Mutating an antibody Fv against a DUF5615 domain-containing protein

The target is a DUF5615 domain-containing protein from Actinomycetes, and the sequence used here may be a single domain of it.

Target sequence: MKLLLDEMYPSTLSAALKAAGIDATAVGALGLTARSDAEVFATAVAGDHALLTENVADFTRLAAEWIANGNHHPGLLIALSSRFSRRPSGIKPLAAAVKAVVHQQLDDRVVYLRRAV

The binder is an antibody Fv with these starting chains: VH: EVQLQESGPSLVKPSQTLSLTCSVTGDSIRALPLSWIRKFPGNKLEYMGYINSLGITKYHPSLKSRISITRDTSKNQYYLQLNSVTTEDTATYYCASRSHAVWGAGTTVTVSS VL: DIVLTQSPATLSVTPGDSVSLSCRASQSISFFLHWYQQKSHESPRLLIKYASHSSSGIPSRFSGSGSGTDFTLSINSVETEDFGMYFCQQNKKAPATFGGGTKLEIK

Binder residues carry the prefix H: for the heavy chain or L: for the light chain, and target residues have no prefix. Numbering runs sequentially along each chain.

The site has three parts. A largely nonpolar helical face presents A38, E39, A42, V45 and A46, with D48 in the loop beyond it. Another helix carries W66 through N69 and leads into a loop of G70, N71 and H72. A polar stretch holds Q105, the acidic D107 and D108, and the strand residue R109. At the start, the light chain covers the helical face, W66 and N71, while the heavy chain meets I67, G70, H72 and the polar stretch.

All structures and outcomes here are computed, with binding predicted from a model's score for the interface and never measured. Each step mutates the current lead, which is initially the starting design.

1. H:S53N changes a CDR-H2 serine that hydrogen-bonds to the backbone of D107 and engages D108 through both its side chain and its backbone. The mutant is predicted to bind far worse than the starting design. The model cannot place it reliably on the target, so its contacts are unknown. The longer amide may be unable to reproduce the short-range bonds of the serine hydroxyl.

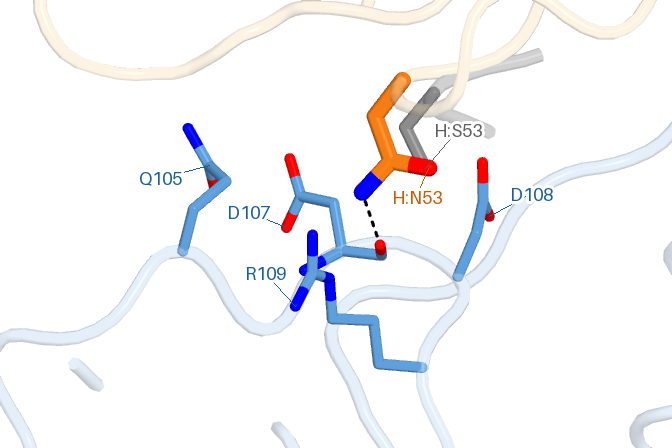
H:S53N beside Q105, D107, D108 and R109, with the old side chain in gray, the new one in orange and target residues in blue. In every panel, a dashed line is a polar contact in that particular model; the text counts only contacts that most of the models share.

2. L:F31Y adds a hydroxyl to a CDR-L1 ring that rests against E39 and A42. The calculation strongly disfavors it, and no trustworthy bound arrangement emerges. One possibility is that the ring tip lies too near the helix to accommodate an extra polar group.

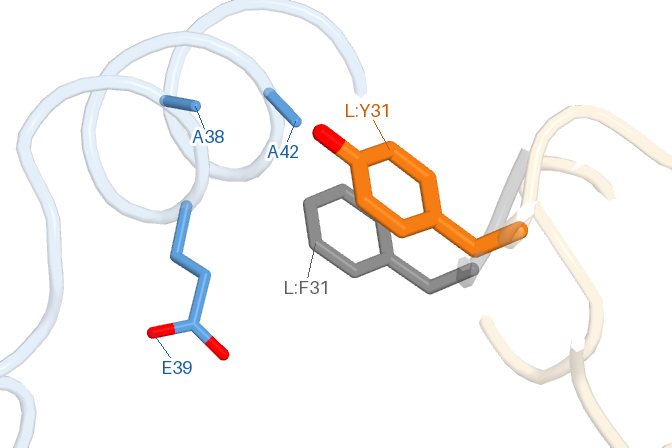
L:F31Y with target residues A38, E39 and A42.

3. H:N52D puts a carboxylate in place of a CDR-H2 amide that only grazes I67 and D108. By the score, this design is far inferior to the current lead. Its placement is too uncertain to show contacts. Since the two side chains are nearly the same shape, repulsion from the acidic D108 is a plausible cause.

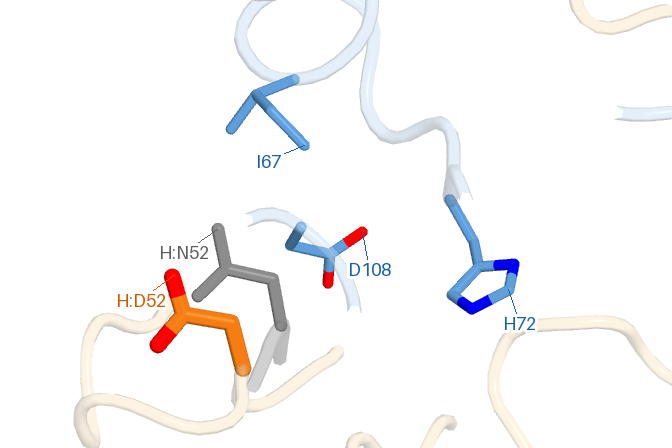
H:N52D with target residues I67, H72 and D108.

4. L:F31H and L:Y50F are made together. The old L:F31 lies against E39 and A42, and L:Y50, in CDR-L2, covers V45, A46 and W66. The pair is predicted to bind worse. L:H31 only brushes E39, whereas L:F50 keeps the tyrosine's partners and adds A42, and the backbone of L:K92 gains a hydrogen bond to N69. Thinner packing by the smaller, more polar histidine may be the cost, but the effects of the two mutations cannot be separated.

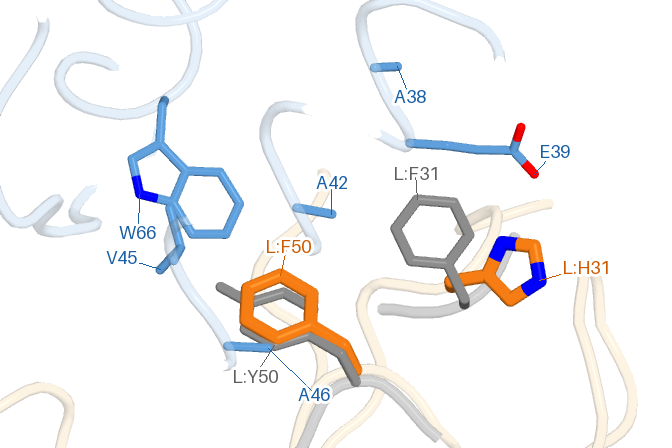
L:F31H and L:Y50F with target residues A38, E39, A42, V45, A46 and W66.

5. L:Y50M exchanges the ring over V45, A46 and W66 for a flexible thioether chain. This mutation is disfavored by the calculation. Methionine reaches A42, V45 and W66 but leaves A46. L:N91 gains contact with W66, while L:F31 loses A42 and L:K49 loses its salt bridge to D48. A broad, rigid ring probably seats the light chain on this face better than a flexible chain does.

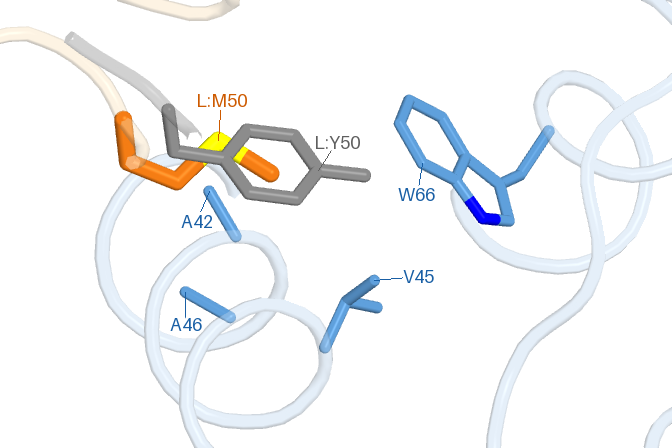
L:Y50M with target residues A42, V45, A46 and W66.

6. H:N52T and L:Y50L alter both chains, replacing the asparagine that skims I67 and D108 and the tyrosine on V45, A46 and W66. Predicted binding is much worse, and the model finds no dependable way to dock the Fv. A branched threonine could disturb CDR-H2, and leucine lacks the flat aromatic surface, so either or both may be responsible.

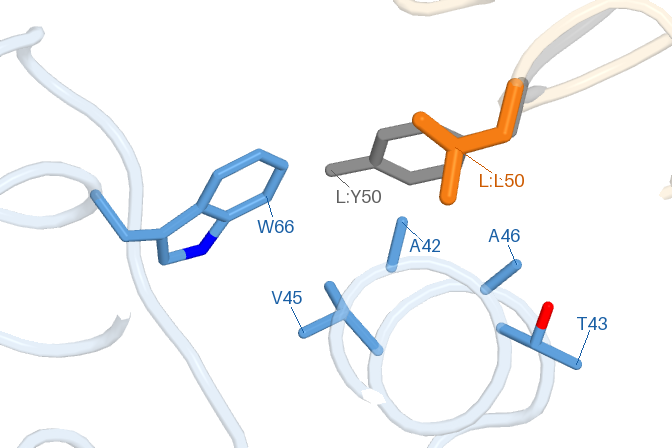
L:Y50L with target residues A42, T43, V45, A46 and W66.

7. L:K49R changes a framework lysine that touches A46, hydrogen-bonds to its backbone and forms a salt bridge with D48. The score is essentially unchanged, so the starting design remains the current lead. Arginine keeps those interactions and adds a hydrogen bond to the V45 backbone. Nearby, L:F31 picks up A38 and L:H53 picks up T43. Either positive side chain appears to suit this spot, and the extra contacts bring no clear benefit.

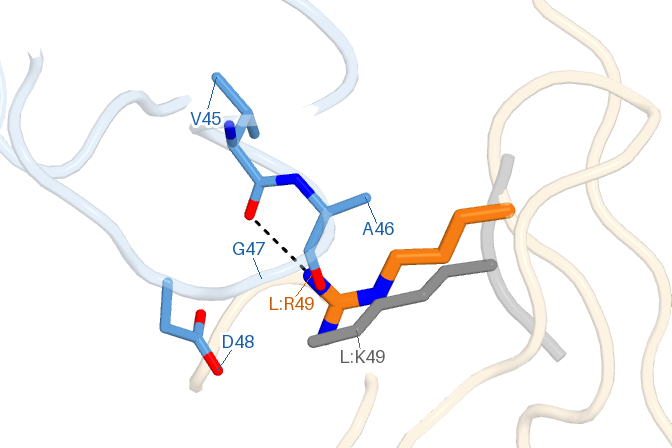
L:K49R with target residues V45, A46, G47 and D48.

8. H:L54Y and L:H53L replace a CDR-H2 leucine lying against R109 and a CDR-L2 histidine lying against A46. The combination is heavily disfavored by the calculation. No reliable complex is available to inspect. Tyrosine may be too bulky beside R109, or the histidine's polar ring may matter, but this step isolates neither.

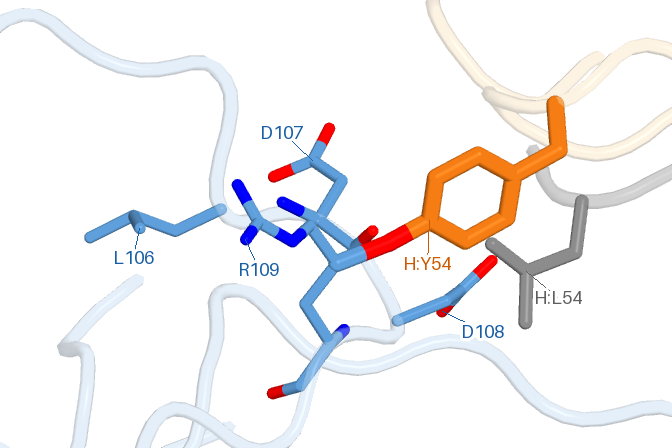
H:L54Y with target residues L106, D107, D108 and R109.

9. H:Y50N shortens a CDR-H2 tyrosine that hydrogen-bonds to the I67 backbone and leans on G70 and H72. The mutant is predicted to bind better and becomes the current lead. Asparagine gives up those contacts for a hydrogen bond to the G70 backbone, and H:K58 now settles against G70. Glycine leaves its main chain accessible, so a small polar partner may fit this loop more comfortably than a large ring.

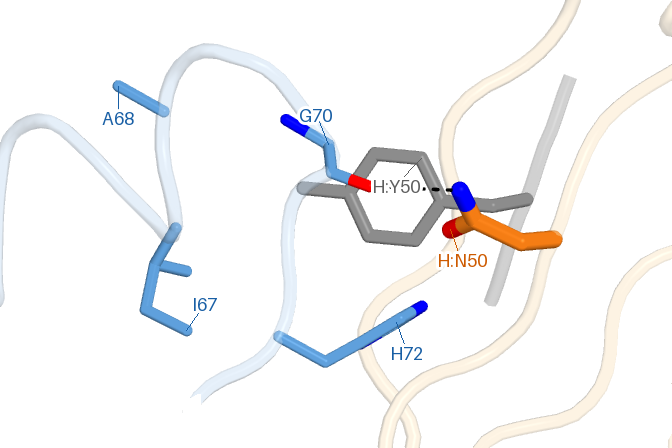
H:Y50N with target residues I67, A68, G70 and H72.

10. H:S53G removes the side chain of the serine, which in the current lead touches D107 and hydrogen-bonds to the D107 backbone and to D108. The result is far inferior by the score. Only the bond from the binder's backbone to D108 survives. Other contacts also disappear: H:R30 with Q105, L:F31 with E39, and L:Y50 with A42. Losing the hydroxyl and making the loop more flexible may loosen the seating of the whole Fv.

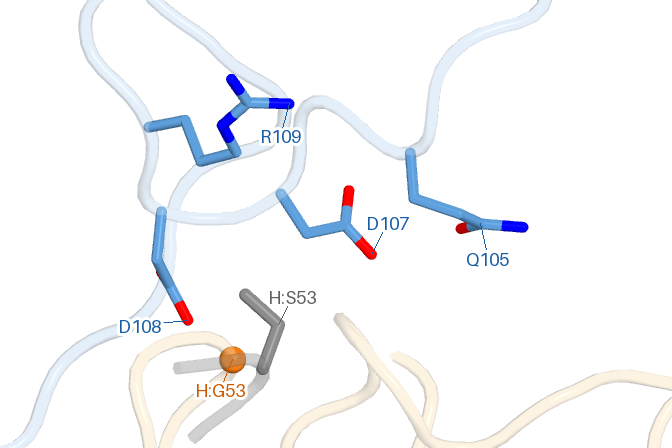
H:S53G with target residues Q105, D107, D108 and R109.

11. H:I51F and H:S53D both fall in CDR-H2. The isoleucine has no persistent contact with the target, and the serine holds D107 and D108 as before. This design is predicted to bind far worse, with no credible bound structure. Aspartate would face two acidic residues, making repulsion a likely contributor, though the larger phenylalanine could also distort the loop.

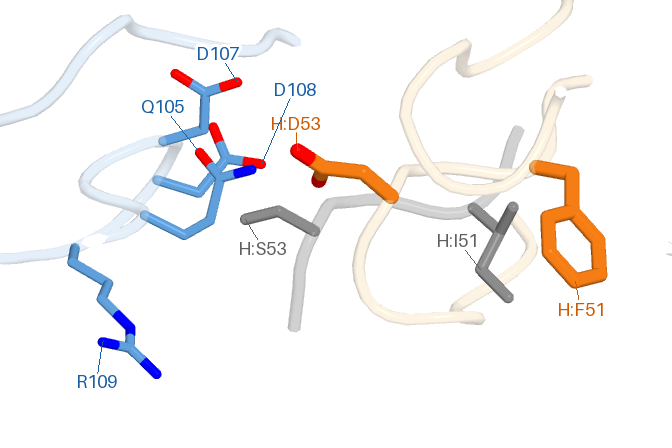
H:I51F and H:S53D with target residues Q105, D107, D108 and R109.

12. H:A101D and L:A94F replace a CDR-H3 alanine that makes no consistent target contact and a CDR-L3 alanine that touches N69. The calculation favors the pair, and both join H:Y50N in the current lead. H:D101 still makes no consistent contact, and L:F94 lies against N69. The ring may cover N69 more fully than a methyl group, but an indirect effect of the aspartate is also possible, so the gain belongs to the pair.

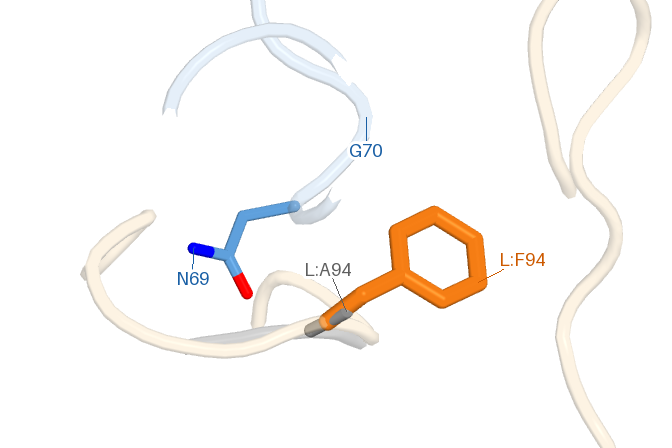
L:A94F with target residues N69 and G70.

13. H:R30K changes a CDR-H1 arginine that rests on Q105 and forms a salt bridge with D107. Predicted binding stays about the same, and the current lead keeps its arginine. Lysine retains the Q105 contact without the salt bridge, which suggests that this ion pair contributes little.

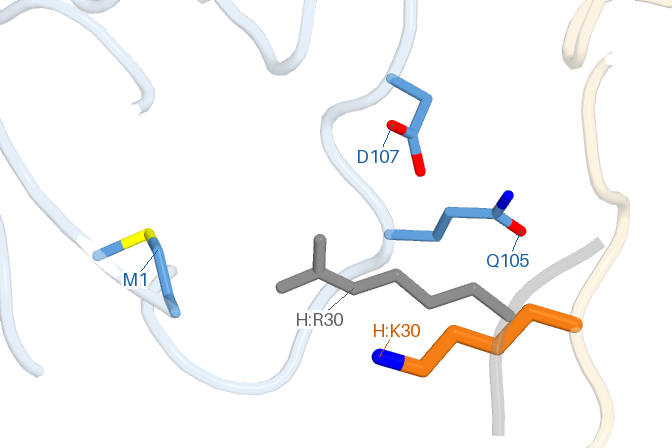
H:R30K with target residues M1, Q105 and D107.

14. H:S53R introduces a long, positive side chain where the serine now touches D107 and bonds to D108 through its backbone. By the score, the mutant is greatly inferior. Arginine lies along Q105 and D107 but forms no salt bridge, and the bond to D108 is gone. H:A31 also loses its backbone hydrogen bond to Q105, H:N52 leaves D108, and H:L54 leaves R109. Its bulk probably pushes the loop away despite the complementary charge. Taken with the other variants here, this points to a need for serine's small size and hydroxyl together.

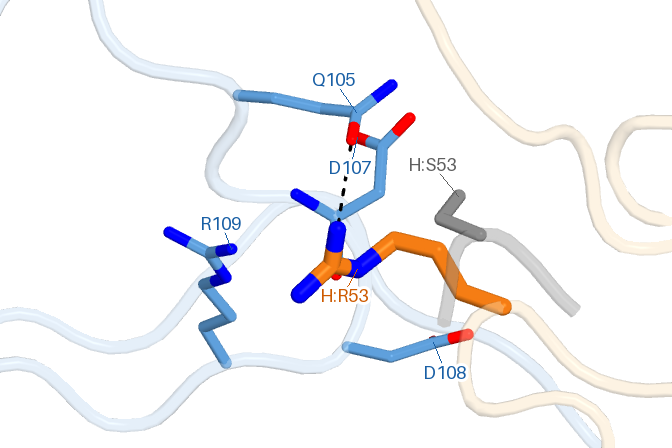
H:S53R with target residues Q105, D107, D108 and R109.

15. L:Y50I puts a branched aliphatic residue in place of the tyrosine, which now spans A42, V45, A46 and W66 and hydrogen-bonds to W66. The design is predicted to bind worse than the current lead. Isoleucine keeps only A42 and A46. Elsewhere, H:K58 gains A68 and N69 and L:F32 gains A42, while H:N52 loses D108 and L:F31 loses A38. As with methionine, hydrophobicity alone seems insufficient without a ring that bridges the full width of the patch.

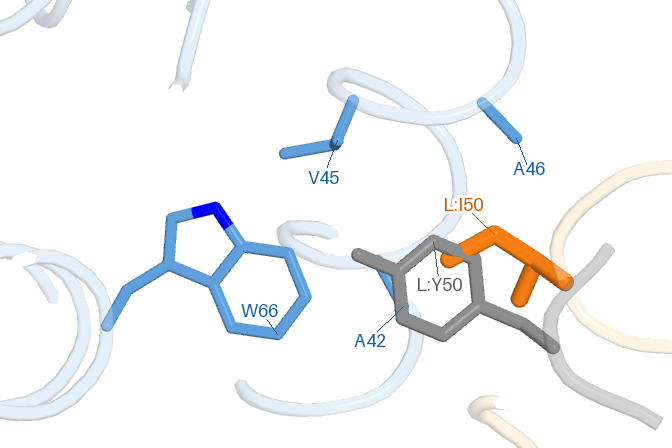
L:Y50I with target residues A42, V45, A46 and W66.

16. L:A51T enlarges a CDR-L2 alanine that has no lasting contact with the target. The mutant is superior by the score and becomes the current lead. Threonine makes no lasting contact either, so the contacts do not explain the gain. It might help set the shape of the loop that presents L:Y50.

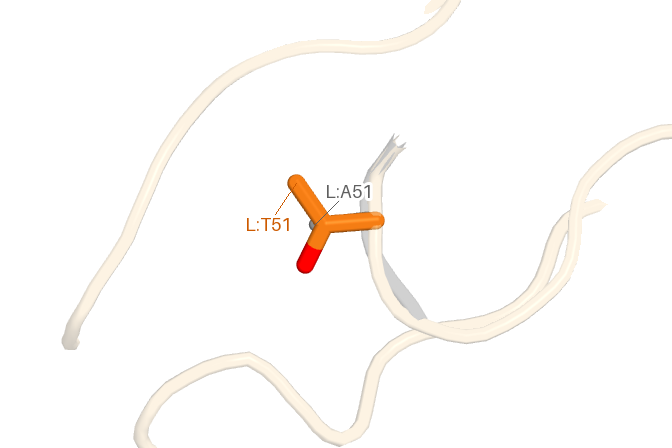
L:A51T, with no target residue near enough to be drawn.

The best design overall is the one from step 16, which carries H:Y50N, H:A101D, L:A51T and L:A94F. It is predicted to bind far better than the starting design, and the model is confident in its interface.

Final sequences: VH: EVQLQESGPSLVKPSQTLSLTCSVTGDSIRALPLSWIRKFPGNKLEYMGNINSLGITKYHPSLKSRISITRDTSKNQYYLQLNSVTTEDTATYYCASRSHDVWGAGTTVTVSS VL: DIVLTQSPATLSVTPGDSVSLSCRASQSISFFLHWYQQKSHESPRLLIKYTSHSSSGIPSRFSGSGSGTDFTLSINSVETEDFGMYFCQQNKKFPATFGGGTKLEIK

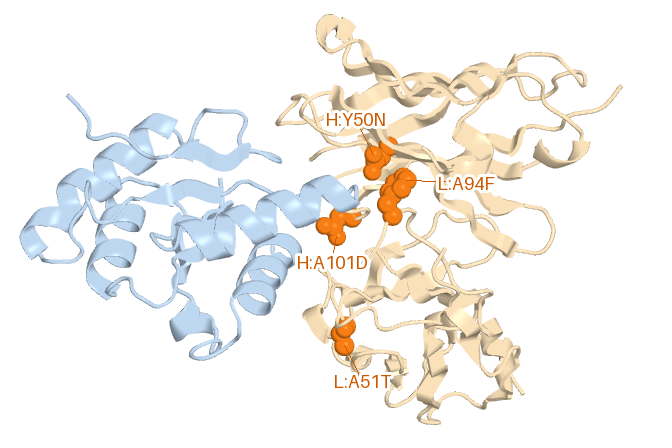
The whole final complex, with the target in pale blue, the binder in pale orange and the side chains that differ from the start as orange spheres.

On the helical face and W66, the predictions favor aromatic cover. L:Y50 spans A42, V45, A46 and W66, and L:F31 lies over A38, E39 and A42, supported by L:F32 on W66 and L:H53 on A46. Aliphatic residues are disfavored in place of L:Y50, as is tyrosine in place of L:F31. Lysine and arginine serve about equally at L:49, by the end of the helix, although in the final model the salt bridge to D48 comes from H:R98.

Around A68 to H72, the calculation prefers a small hydrogen-bonding asparagine to tyrosine at H:50, facing the G70 backbone. H:K58 bonds to the A68 backbone, L:N91 bonds to N71, and H:P33 rests on H72. L:F94 against N69 is favored in combination with H:D101. Positions without direct contact also deserve attention, given the predicted gain from L:T51.

At the acidic loop, the clearest predicted preference is for serine at H:53, bonded closely to D107 and D108 and flanked by H:L54 on D108 and R109 and by H:R30 and H:A31 on Q105. Arginine and lysine are both tolerated at H:30. The predictions argue against enlarging or removing the H:S53 side chain, even to add a complementary charge, and against placing negative charge in CDR-H2 beside D107 and D108.